Researcher: Which surface does this nanobody cover? The target is a zinc finger CGNR domain-containing protein from Actinomycetes, possibly just one domain of it.

Target sequence: MDTAEARAIDEALLIDLLNTTPVVDDQPIDLLAGVADGRDWLSARGGTGSVEELRVCRAVRDDLQRVVRGEASPSSLRTYLDGLSRVPVLTDDALDWNLQVAEDRRLAARIVLAWAEIRETIPGALRPCANDECRLFLLDRSRAGTARWCSMATCGNKMKARRHRARAAGD

Starting nanobody: QVQLVESGGGLVRTGGSLRLSCAASGSIFNAYLMKWYRQAPGLQREWIATISDSGNVFYASSVEGRFTGSRENEETVYLYLNNLEPEDTAVYYCEVYIWKNDLSYWGQGTQVTVSS

Predicted structure:
């Protein structure tokens, strides 16, 4: 698995966590609000699925959402890296680097590390959807870097249709 | 037990376009990623795109700007191939990657051939 492919796995985890608070039929929803559903969501993604992991992942999601919206300082994320180290492991095939952290905090740590790499290497790539009625985020690593919507299917087509109706009605 | 069916491949001239689709069927009870790969004769399989559960798309540098991925729903993704070049000739594969088990399911592939 090459570096960009491996990076996409953790970045998908990051963006999907940030997008657990969609607006559906004008109602805000939290996919992690139910304890059983939230634990299942994390377990399905390789977490322990414990109540403590859910608490930590809700917290890091909420803090990251504020940071990406410019409503909180990146330093608010420091606690999610407490007790974290990378430990070299020499195998017969390679030198690997294992992330050493409490199991219930591993997903949150992976997510903050992915966010930190984005901030360092391609600032601005992670951003809120431009639709002000949408609470979703997008991660755009393209060279152009101009994507405005969380997806064309969700918001891009909505916004195009809204502008078309407004223009037709005004004419 | 997941089955994947790719379609939309074919023969196209340089500069042409194709839309590939991948449909997953069967019982998928875990979170998963949909990924696109390709394999040209005599080469290793190359990752080209990953599509997250929420529809965010990540691209290999070799196809960025020319290929566009999208998710239609939980079970179906597309890959739009634009400005095709002869080096894009390959069998294109869809993968379902299951997070929890680090387990992959693969389709049989669809052939894309770009003539000069």
């Amino acid at each position: 698995m090459d570096t960009a492919e491996a990076r996409a796995i953790d970045e998908a985890l990051l963006i999907d966590l940030l997008n657990t608070t969609p607006v559906v039929d004008d109602q805000p929803i939290d996919l992690l609000a139910g304890v059983a559903d939230g634990r299942d969501w994390l377990s399905a993604r390789g977490g322990t699925g414990s109540v403590e992991e859910l608490r930590v992942c809700r917290a890091v999601r909420d803090d990251l959402q504020r940071v990406v919206r410019g409503e909180a300082s990146p330093s608010s994320l420091r606690t999610y890296l407490d007790g974290l180290s990378r430990v070299p492991v020499l195998t017969d095939d390679a030198l690997d680097w294992n992330l050493q952290v409490a199991e219930d905090r591993r997903l949150a740590a992976r997510i903050v590390l992915a966010w930190a790499e984005i901030r360092e290497t391609i600032p601005g790539a992670l951003r809120p959807c431009a639709n002000d009625e949408c609470r979703l985020f997008l991660l755009d690593r393209s060279r152009a870097g101009t994507a405005r919507w969380c997806s064309m299917a969700t918001c891009g087509n909505k916004m195009k249709a809204r502008r078309h109706r407004a223009r037709a009605a005004g004419d | 037990q997941v089955q994947l069916v790719e379609s939309g491949g074919g023969l196209v001239r340089t500069g042409g376009s194709l839309r590939l689709s991948c449909a997953a069927s069967g019982s998928i009870f875990n979170a998963y990623l949909m990924k696109w790969y390709r394999q040209a004769p005599g080469l290793q399989r190359e990752w080209i795109a990953t599509i997250s559960d929420s529809g965010n798309v990540f691209y290999a540098s070799s196809v960025e700007g020319r290929f566009t991925g999208s998710r239609e729903n939980e079970e179906t993704v597309y890959l739009y191939l634009n400005n095709l070049e002869p080096e894009d000739t390959a069998v294109y594969y869809c993968e379902v990657y299951i997070w929890k088990n680090d387990l992959s399911y693969w389709g049989q592939g669809t052939q894309v051939t770009v003539s000069s």

Modeller: Mainly a helical face near the N-terminus. The target's Ala8, Ile9, Ala12 and Ile15 form a nonpolar strip, with acidic Glu5 toward one end and Asp16 toward the other. Ala44 and Arg45 lie on a neighbouring helix, and Leu139 on a strand. Numbering is sequential along each chain, not by an antibody scheme. Every structure and binding outcome here is computed, and nothing is measured.

Researcher: Each design is compared with the best so far, the incumbent. Give a verdict on Tyr97Trp in CDR3: tighter, looser or the same?

Modeller: Much looser, by prediction. The binder's Tyr97 rests against the target's Ile9, and so does tryptophan. The larger ring gains no new partner and gives up a hydroxyl, but the contacts don't explain so large a loss.

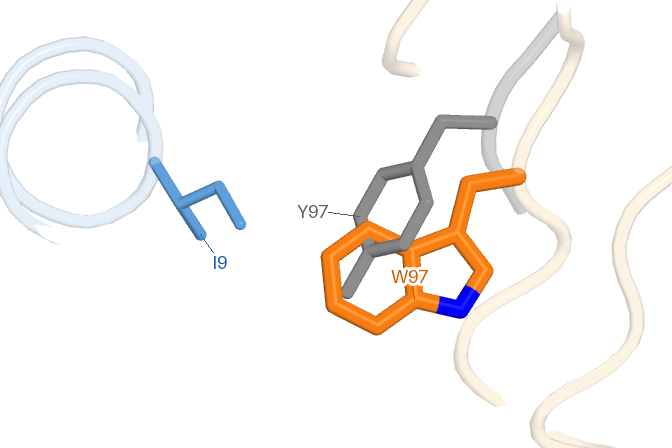
Tyr97Trp beside the target's Ile9, with the old side chain gray, the new one orange and target residues blue. The close-ups each come from a single predicted structure, whose polar contacts are dashed; the text follows the consensus of the predictions, so the two can differ.

Researcher: Compare Phe58Trp, in CDR2, with the incumbent. Which binds more tightly?

Modeller: The incumbent is predicted to, by a wide margin. The binder's Phe58 lies against the target's Ala8, Glu11, Ala12 and Leu139, while the variant cannot be placed reliably. Small alanines let a flat ring approach the helix closely, and tryptophan may not fit the same space.

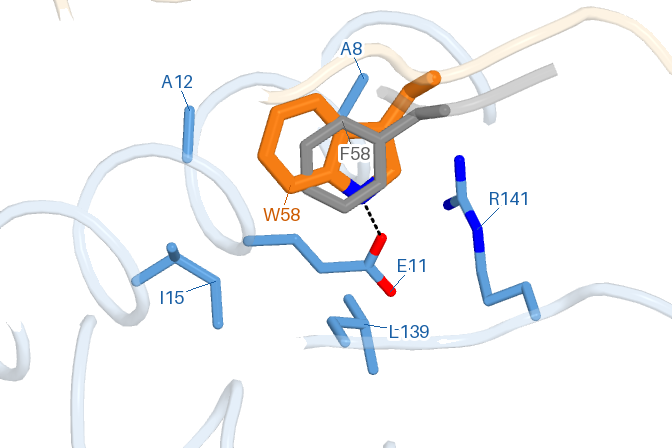
Phe58Trp with the target's Ala8, Glu11, Ala12 and Leu139.

Researcher: What happens with Thr50Val and Ser52Phe together in CDR2?

Modeller: Predicted binding gets much weaker. The binder's Thr50 only grazes the target's Ala8, but Ser52 touches Ala12 and hydrogen-bonds to Asp16. No dependable complex emerges for the variant. Phenylalanine adds bulk and cannot make that bond, though valine may share the blame.

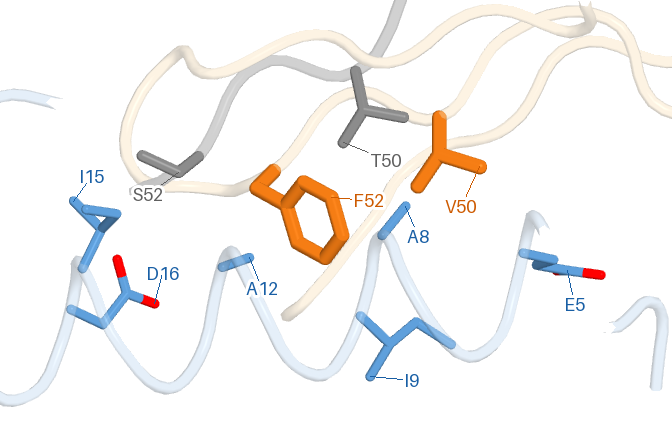
Thr50Val and Ser52Phe near the target's Ala8, Ala12 and Asp16.

Researcher: Are Ala31Gly in CDR1 and Ser54Met in CDR2 expected to increase affinity?

Modeller: Yes, an increase is expected, and this design becomes the incumbent. The binder's Ala31 sits against the target's Ala44 and Arg45, which glycine hardly reaches. Methionine lies along the target's Asp16 and Asn19, replacing serine's hydrogen bonds to them with packing.

Elsewhere, the binder's Asn56 gains a hydrogen bond to Asp16, Asp53 loses its backbone bond to it, and Leu33 and Ser52 come away from the target's Ala12. A long, flexible side chain may cover this patch better, but neither mutation can be credited alone.

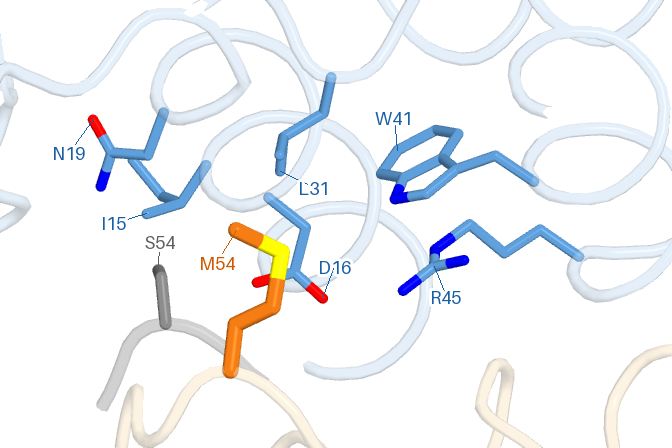
Ser54Met with the target's Asp16, Asn19 and Trp41.

Researcher: What is the verdict on Leu33His in CDR1 with Phe58Tyr?

Modeller: Far looser, the prediction says. The binder's Leu33 meets the target's Ile9, and Phe58 covers Ala8, Glu11 and Ala12. The variant's binding position is uncertain. Both mutations bring polar groups to a largely nonpolar strip, where shedding water could be costly.

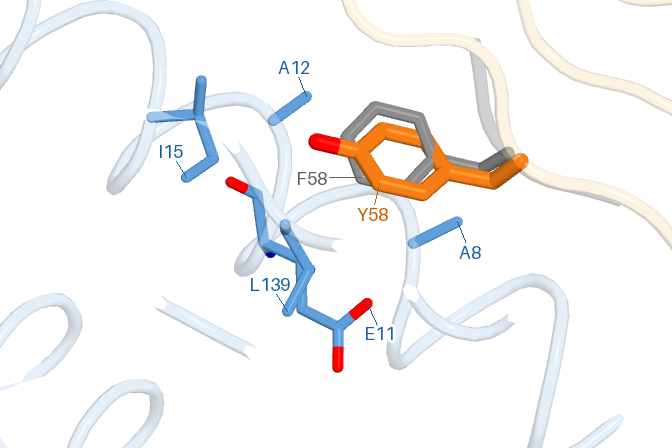
Phe58Tyr laid onto the incumbent's pose, near the target's Ala8, Glu11 and Ala12.

Researcher: Which binds more tightly, the incumbent or Lys35Ser, at the end of CDR1?

Modeller: The incumbent, with a large predicted lead. The binder's Lys35 forms a salt bridge with the target's Glu5, whereas short, neutral serine holds no lasting contact. The binder's Trp47 also leaves Glu5, and Phe58 trades the target's Ala8 for Ile15. New contacts from the binder's Leu33 and Asn56 apparently don't make up for the lost charge pair.

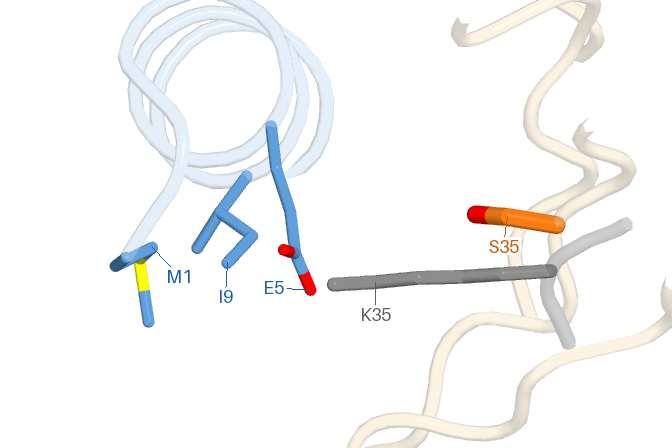
Lys35Ser with the target's Met1, Glu5 and Ile9.

Researcher: What happens if we go with Ser52Pro and Asn56Arg in CDR2?

Modeller: Modelled binding weakens sharply. Both original residues hydrogen-bond to the target's Asp16, and Asn56 also leans on its Ile15. The variant has no trustworthy placement. Proline removes a hydroxyl and constrains the backbone, while arginine, despite a charge that suits aspartate, may be too long.

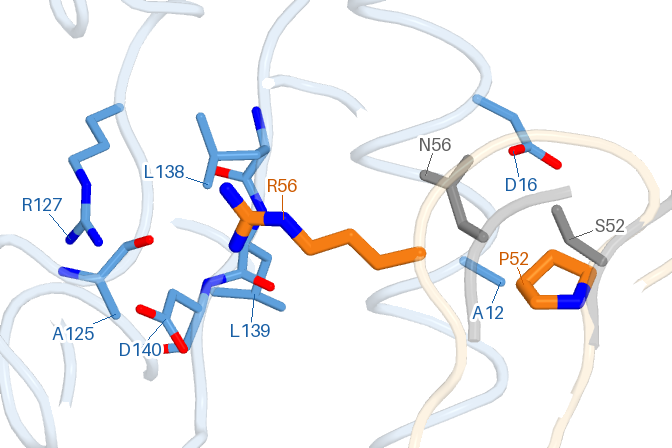
Ser52Pro and Asn56Arg laid onto the incumbent's pose, near the target's Ala12, Asp16 and Leu139.

Researcher: Is Ser52Leu alone expected to increase affinity?

Modeller: No, a large decrease is expected. Leucine cannot supply serine's hydrogen bond to the target's Asp16, and no convincing complex is found. With this position isolated, I infer that it favors a small hydrogen-bond donor, which also fits the phenylalanine and proline designs.

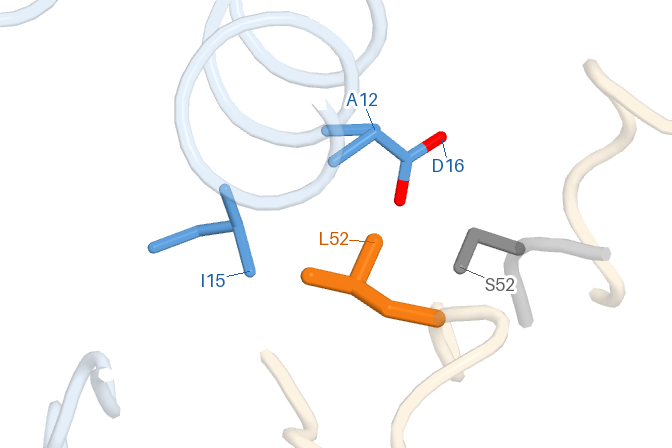
Ser52Leu beside the target's Ala12, Ile15 and Asp16.

Researcher: Give a verdict on Leu33Ala with Asp53Ala in CDR2.

Modeller: Much looser in the prediction. The binder's Leu33 contacts the target's Ile9, and Asp53 forms a salt bridge with Arg45 while sitting near the like-charged Asp16. The variant's pose is unresolved. Any relief of repulsion may be outweighed by losing the bridge, the nonpolar contact or both.

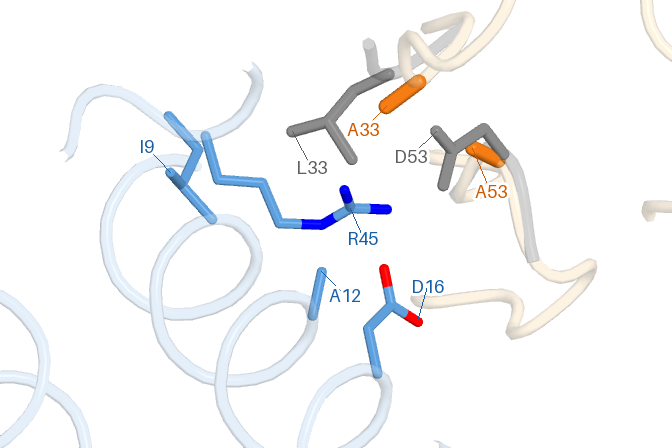
Leu33Ala and Asp53Ala laid onto the incumbent's pose, near the target's Ile9, Asp16 and Arg45.

Researcher: Compare Thr50Asp with the incumbent. Which is tighter?

Modeller: The incumbent, as modelled. Either side chain just brushes the target's Ala8. However, the binder's Lys35 loses its salt bridge to the target's Glu5, and Trp47 leaves Ala4 and Glu5, although Leu33, Asn56 and Phe58 gain contacts. The added carboxylate may compete for the lysine or repel Glu5.

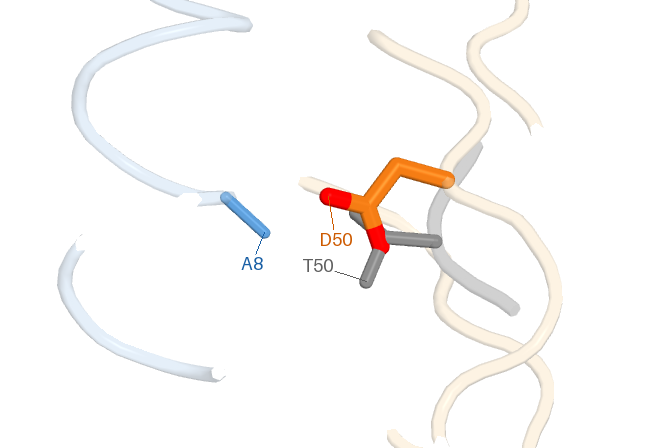
Thr50Asp next to the target's Ala8.

Researcher: What happens with Lys35Gly and Asp53Ile?

Modeller: Predicted binding gets weaker. The salt bridges to the target's Glu5 and Arg45 both go, and the binder's Ser52 and Asn56 lose their bonds to Asp16. In exchange, the binder's Asn30 backbone bonds to Arg45, while Leu33 reaches the target's Ala12 and Tyr97 its Met1. Those gains might cushion the loss, but it is unclear why it is milder than with Lys35Ser.

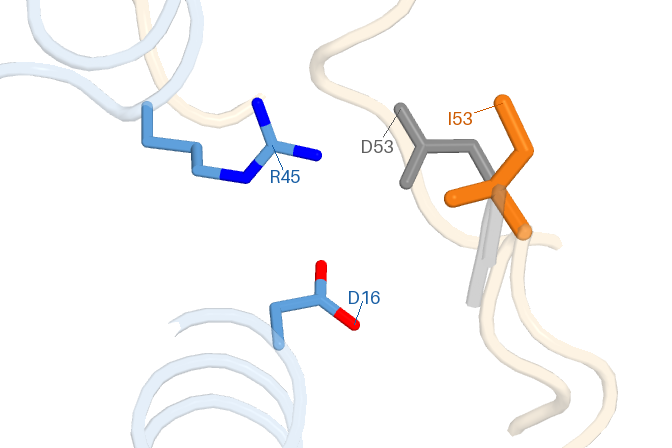
Asp53Ile with the target's Asp16 and Arg45.

Researcher: Should we expect higher affinity from Ser52Glu with Asp53Lys?

Modeller: No, a steep fall is expected, and the variant cannot be positioned with confidence. Glutamate puts a negative charge where serine bonds to the target's Asp16. Lysine could suit Asp16, but it replaces the partner of the target's Arg45 with a like charge. Either mismatch could be responsible.

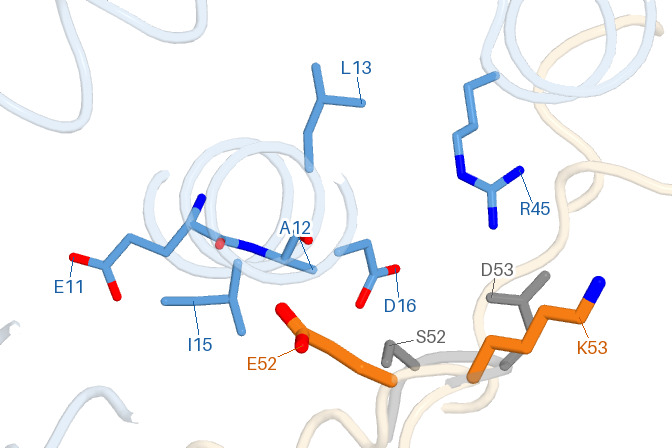
Ser52Glu and Asp53Lys laid onto the incumbent's pose, near the target's Asp16 and Arg45.

Researcher: Met54Arg: tighter, looser or the same?

Modeller: Far looser, by prediction. The binder's Met54 lies along the target's Asp16 and Asn19, and arginine yields no reliable pose. It could in principle pair with Asp16, but the target's Arg45 is also nearby. With serine and methionine both accommodated, this spot may prefer a neutral side chain.

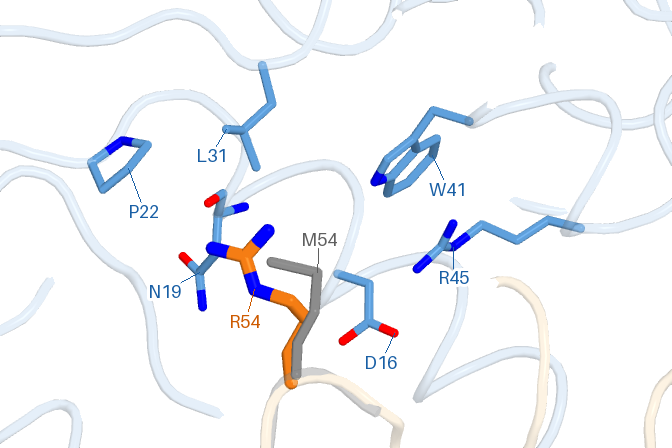
Met54Arg laid onto the incumbent's pose, near the target's Asp16, Asn19 and Arg45.

Researcher: Which binds more tightly, Phe58Lys or the incumbent?

Modeller: The incumbent is predicted to be far tighter. The ring covering the target's Ala8, Glu11 and Ala12 is gone, and the variant's placement is doubtful. A possible charge pair with Glu11 seems a poor substitute. Together with the tryptophan and tyrosine designs, this suggests a need for phenylalanine's shape and nonpolar character.

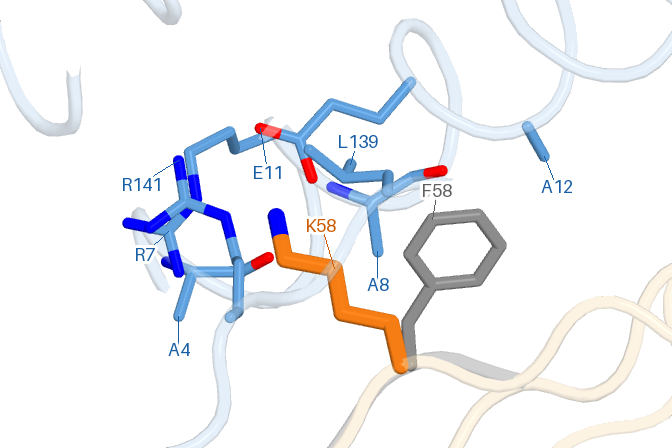
Phe58Lys laid onto the incumbent's pose, near the target's Ala8, Glu11 and Ala12.

Researcher: What happens to binding with Gly31Ser?

Modeller: It is predicted to weaken. Where glycine hardly touches the target's Ala44 and Arg45, serine presses against both and hydrogen-bonds to Arg45. The binder's Tyr97 also gains contact with the target's Ile9. These additions don't explain the decline, but glycine may allow a more favorable loop shape.

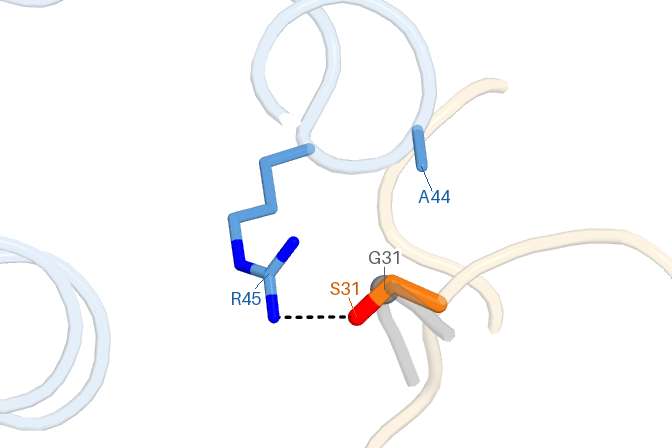
Gly31Ser beside the target's Ala44 and Arg45.

Researcher: Are Leu33Ile and Asp53Glu expected to increase affinity?

Modeller: No, a large decrease is expected. Isoleucine still meets the target's Ile9, glutamate keeps the bridge to Arg45 without the close approach to Asp16, and the binder's Phe58 picks up the target's Leu139. The contacts offer no explanation, and even conservative changes in branching or length may matter here.

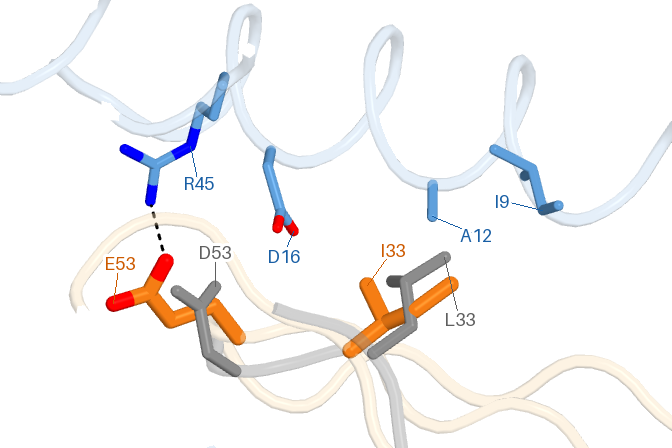
Leu33Ile and Asp53Glu with the target's Ile9, Asp16 and Arg45.

Researcher: What is the verdict on Leu33Ser?

Modeller: Much looser, as computed. Small, polar serine replaces the leucine lying against the target's Ile9, and no credible pose results. This isolates position 33 and suggests that leucine's nonpolar fit matters, consistent with the paired designs carrying histidine, alanine or isoleucine.

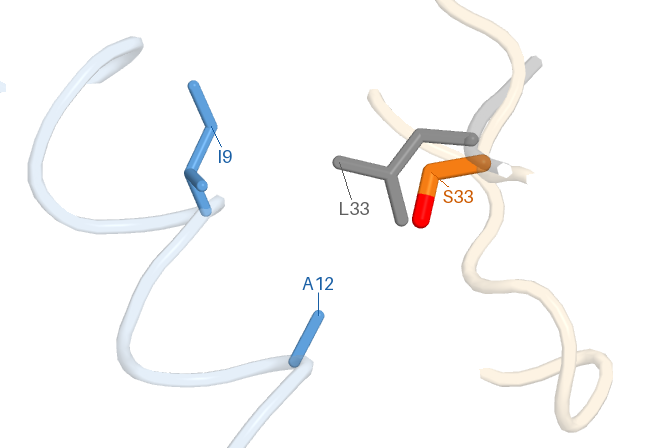
Leu33Ser laid onto the incumbent's pose, near the target's Ile9 and Ala12.

Researcher: Compare Trp99Gln, in CDR3, with the incumbent. Which binds more tightly?

Modeller: The Trp99Gln variant is predicted to, and it becomes the incumbent. Tryptophan touches the target's Ile9, Leu13 and Arg45, while glutamine keeps only Arg45. The binder's Lys100 gains the target's Ser43, and the binder's Glu64 leaves the target's Ser142. A slimmer, polar side chain may let CDR3 settle against the neighbouring helix, though the contacts don't establish that.

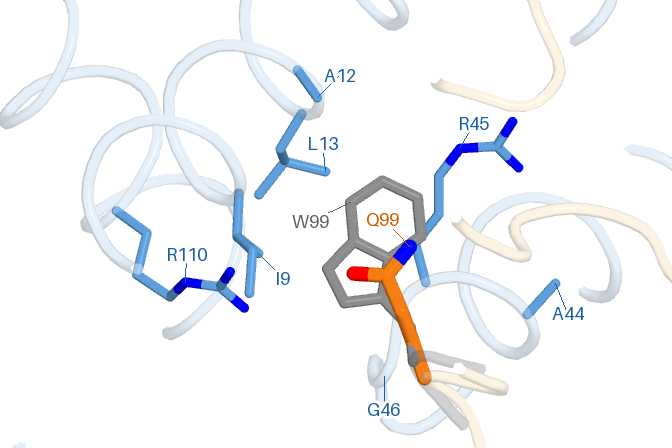
Trp99Gln with the target's Ile9, Leu13, Ala44 and Arg45.

Researcher: Which design is best overall?

Modeller: The one carrying Ala31Gly, Ser54Met and Trp99Gln. It is predicted to bind far better than the start, with a confidently modelled interface.

Final nanobody: QVQLVESGGGLVRTGGSLRLSCAASGSIFNGYLMKWYRQAPGLQREWIATISDMGNVFYASSVEGRFTGSRENEETVYLYLNNLEPEDTAVYYCEVYIQKNDLSYWGQGTQVTVSS

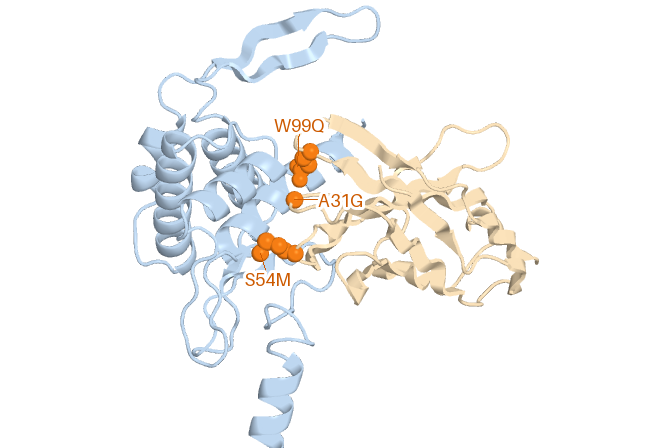
The whole final complex, with the target pale blue, the binder pale orange and side chains that differ from the start as orange spheres.

Researcher: So what does this target want from a binder?

Modeller: The predictions favor close nonpolar cover of its helix, flanked by matched polar partners. The binder's Leu33 meets the target's Ile9, and Phe58 covers Ala8, Glu11 and Ala12. The target's Glu5 takes a positive charge from Lys35, supported by a hydrogen bond from Tyr37 and packing from Trp47, both in the binder's framework. Its Asp16 takes compact donors, Ser52 and Asn56, and its Arg45 pairs with the binder's Asp53.

Around that core, they favor glycine at binder position 31, neutral methionine at 54 against the target's Asp16, Asn19 and Trp41, and glutamine at 99, beside the Lys100 backbone bond to the target's Ala44. The evidence for methionine comes partly from a paired change.

They disfavor extra bulk at binder positions 52, 58 and 97, a small polar residue at 33, loss of the lysine at 35, an acid at 50 and arginine at 54. Added contacts alone do not guarantee better predicted binding.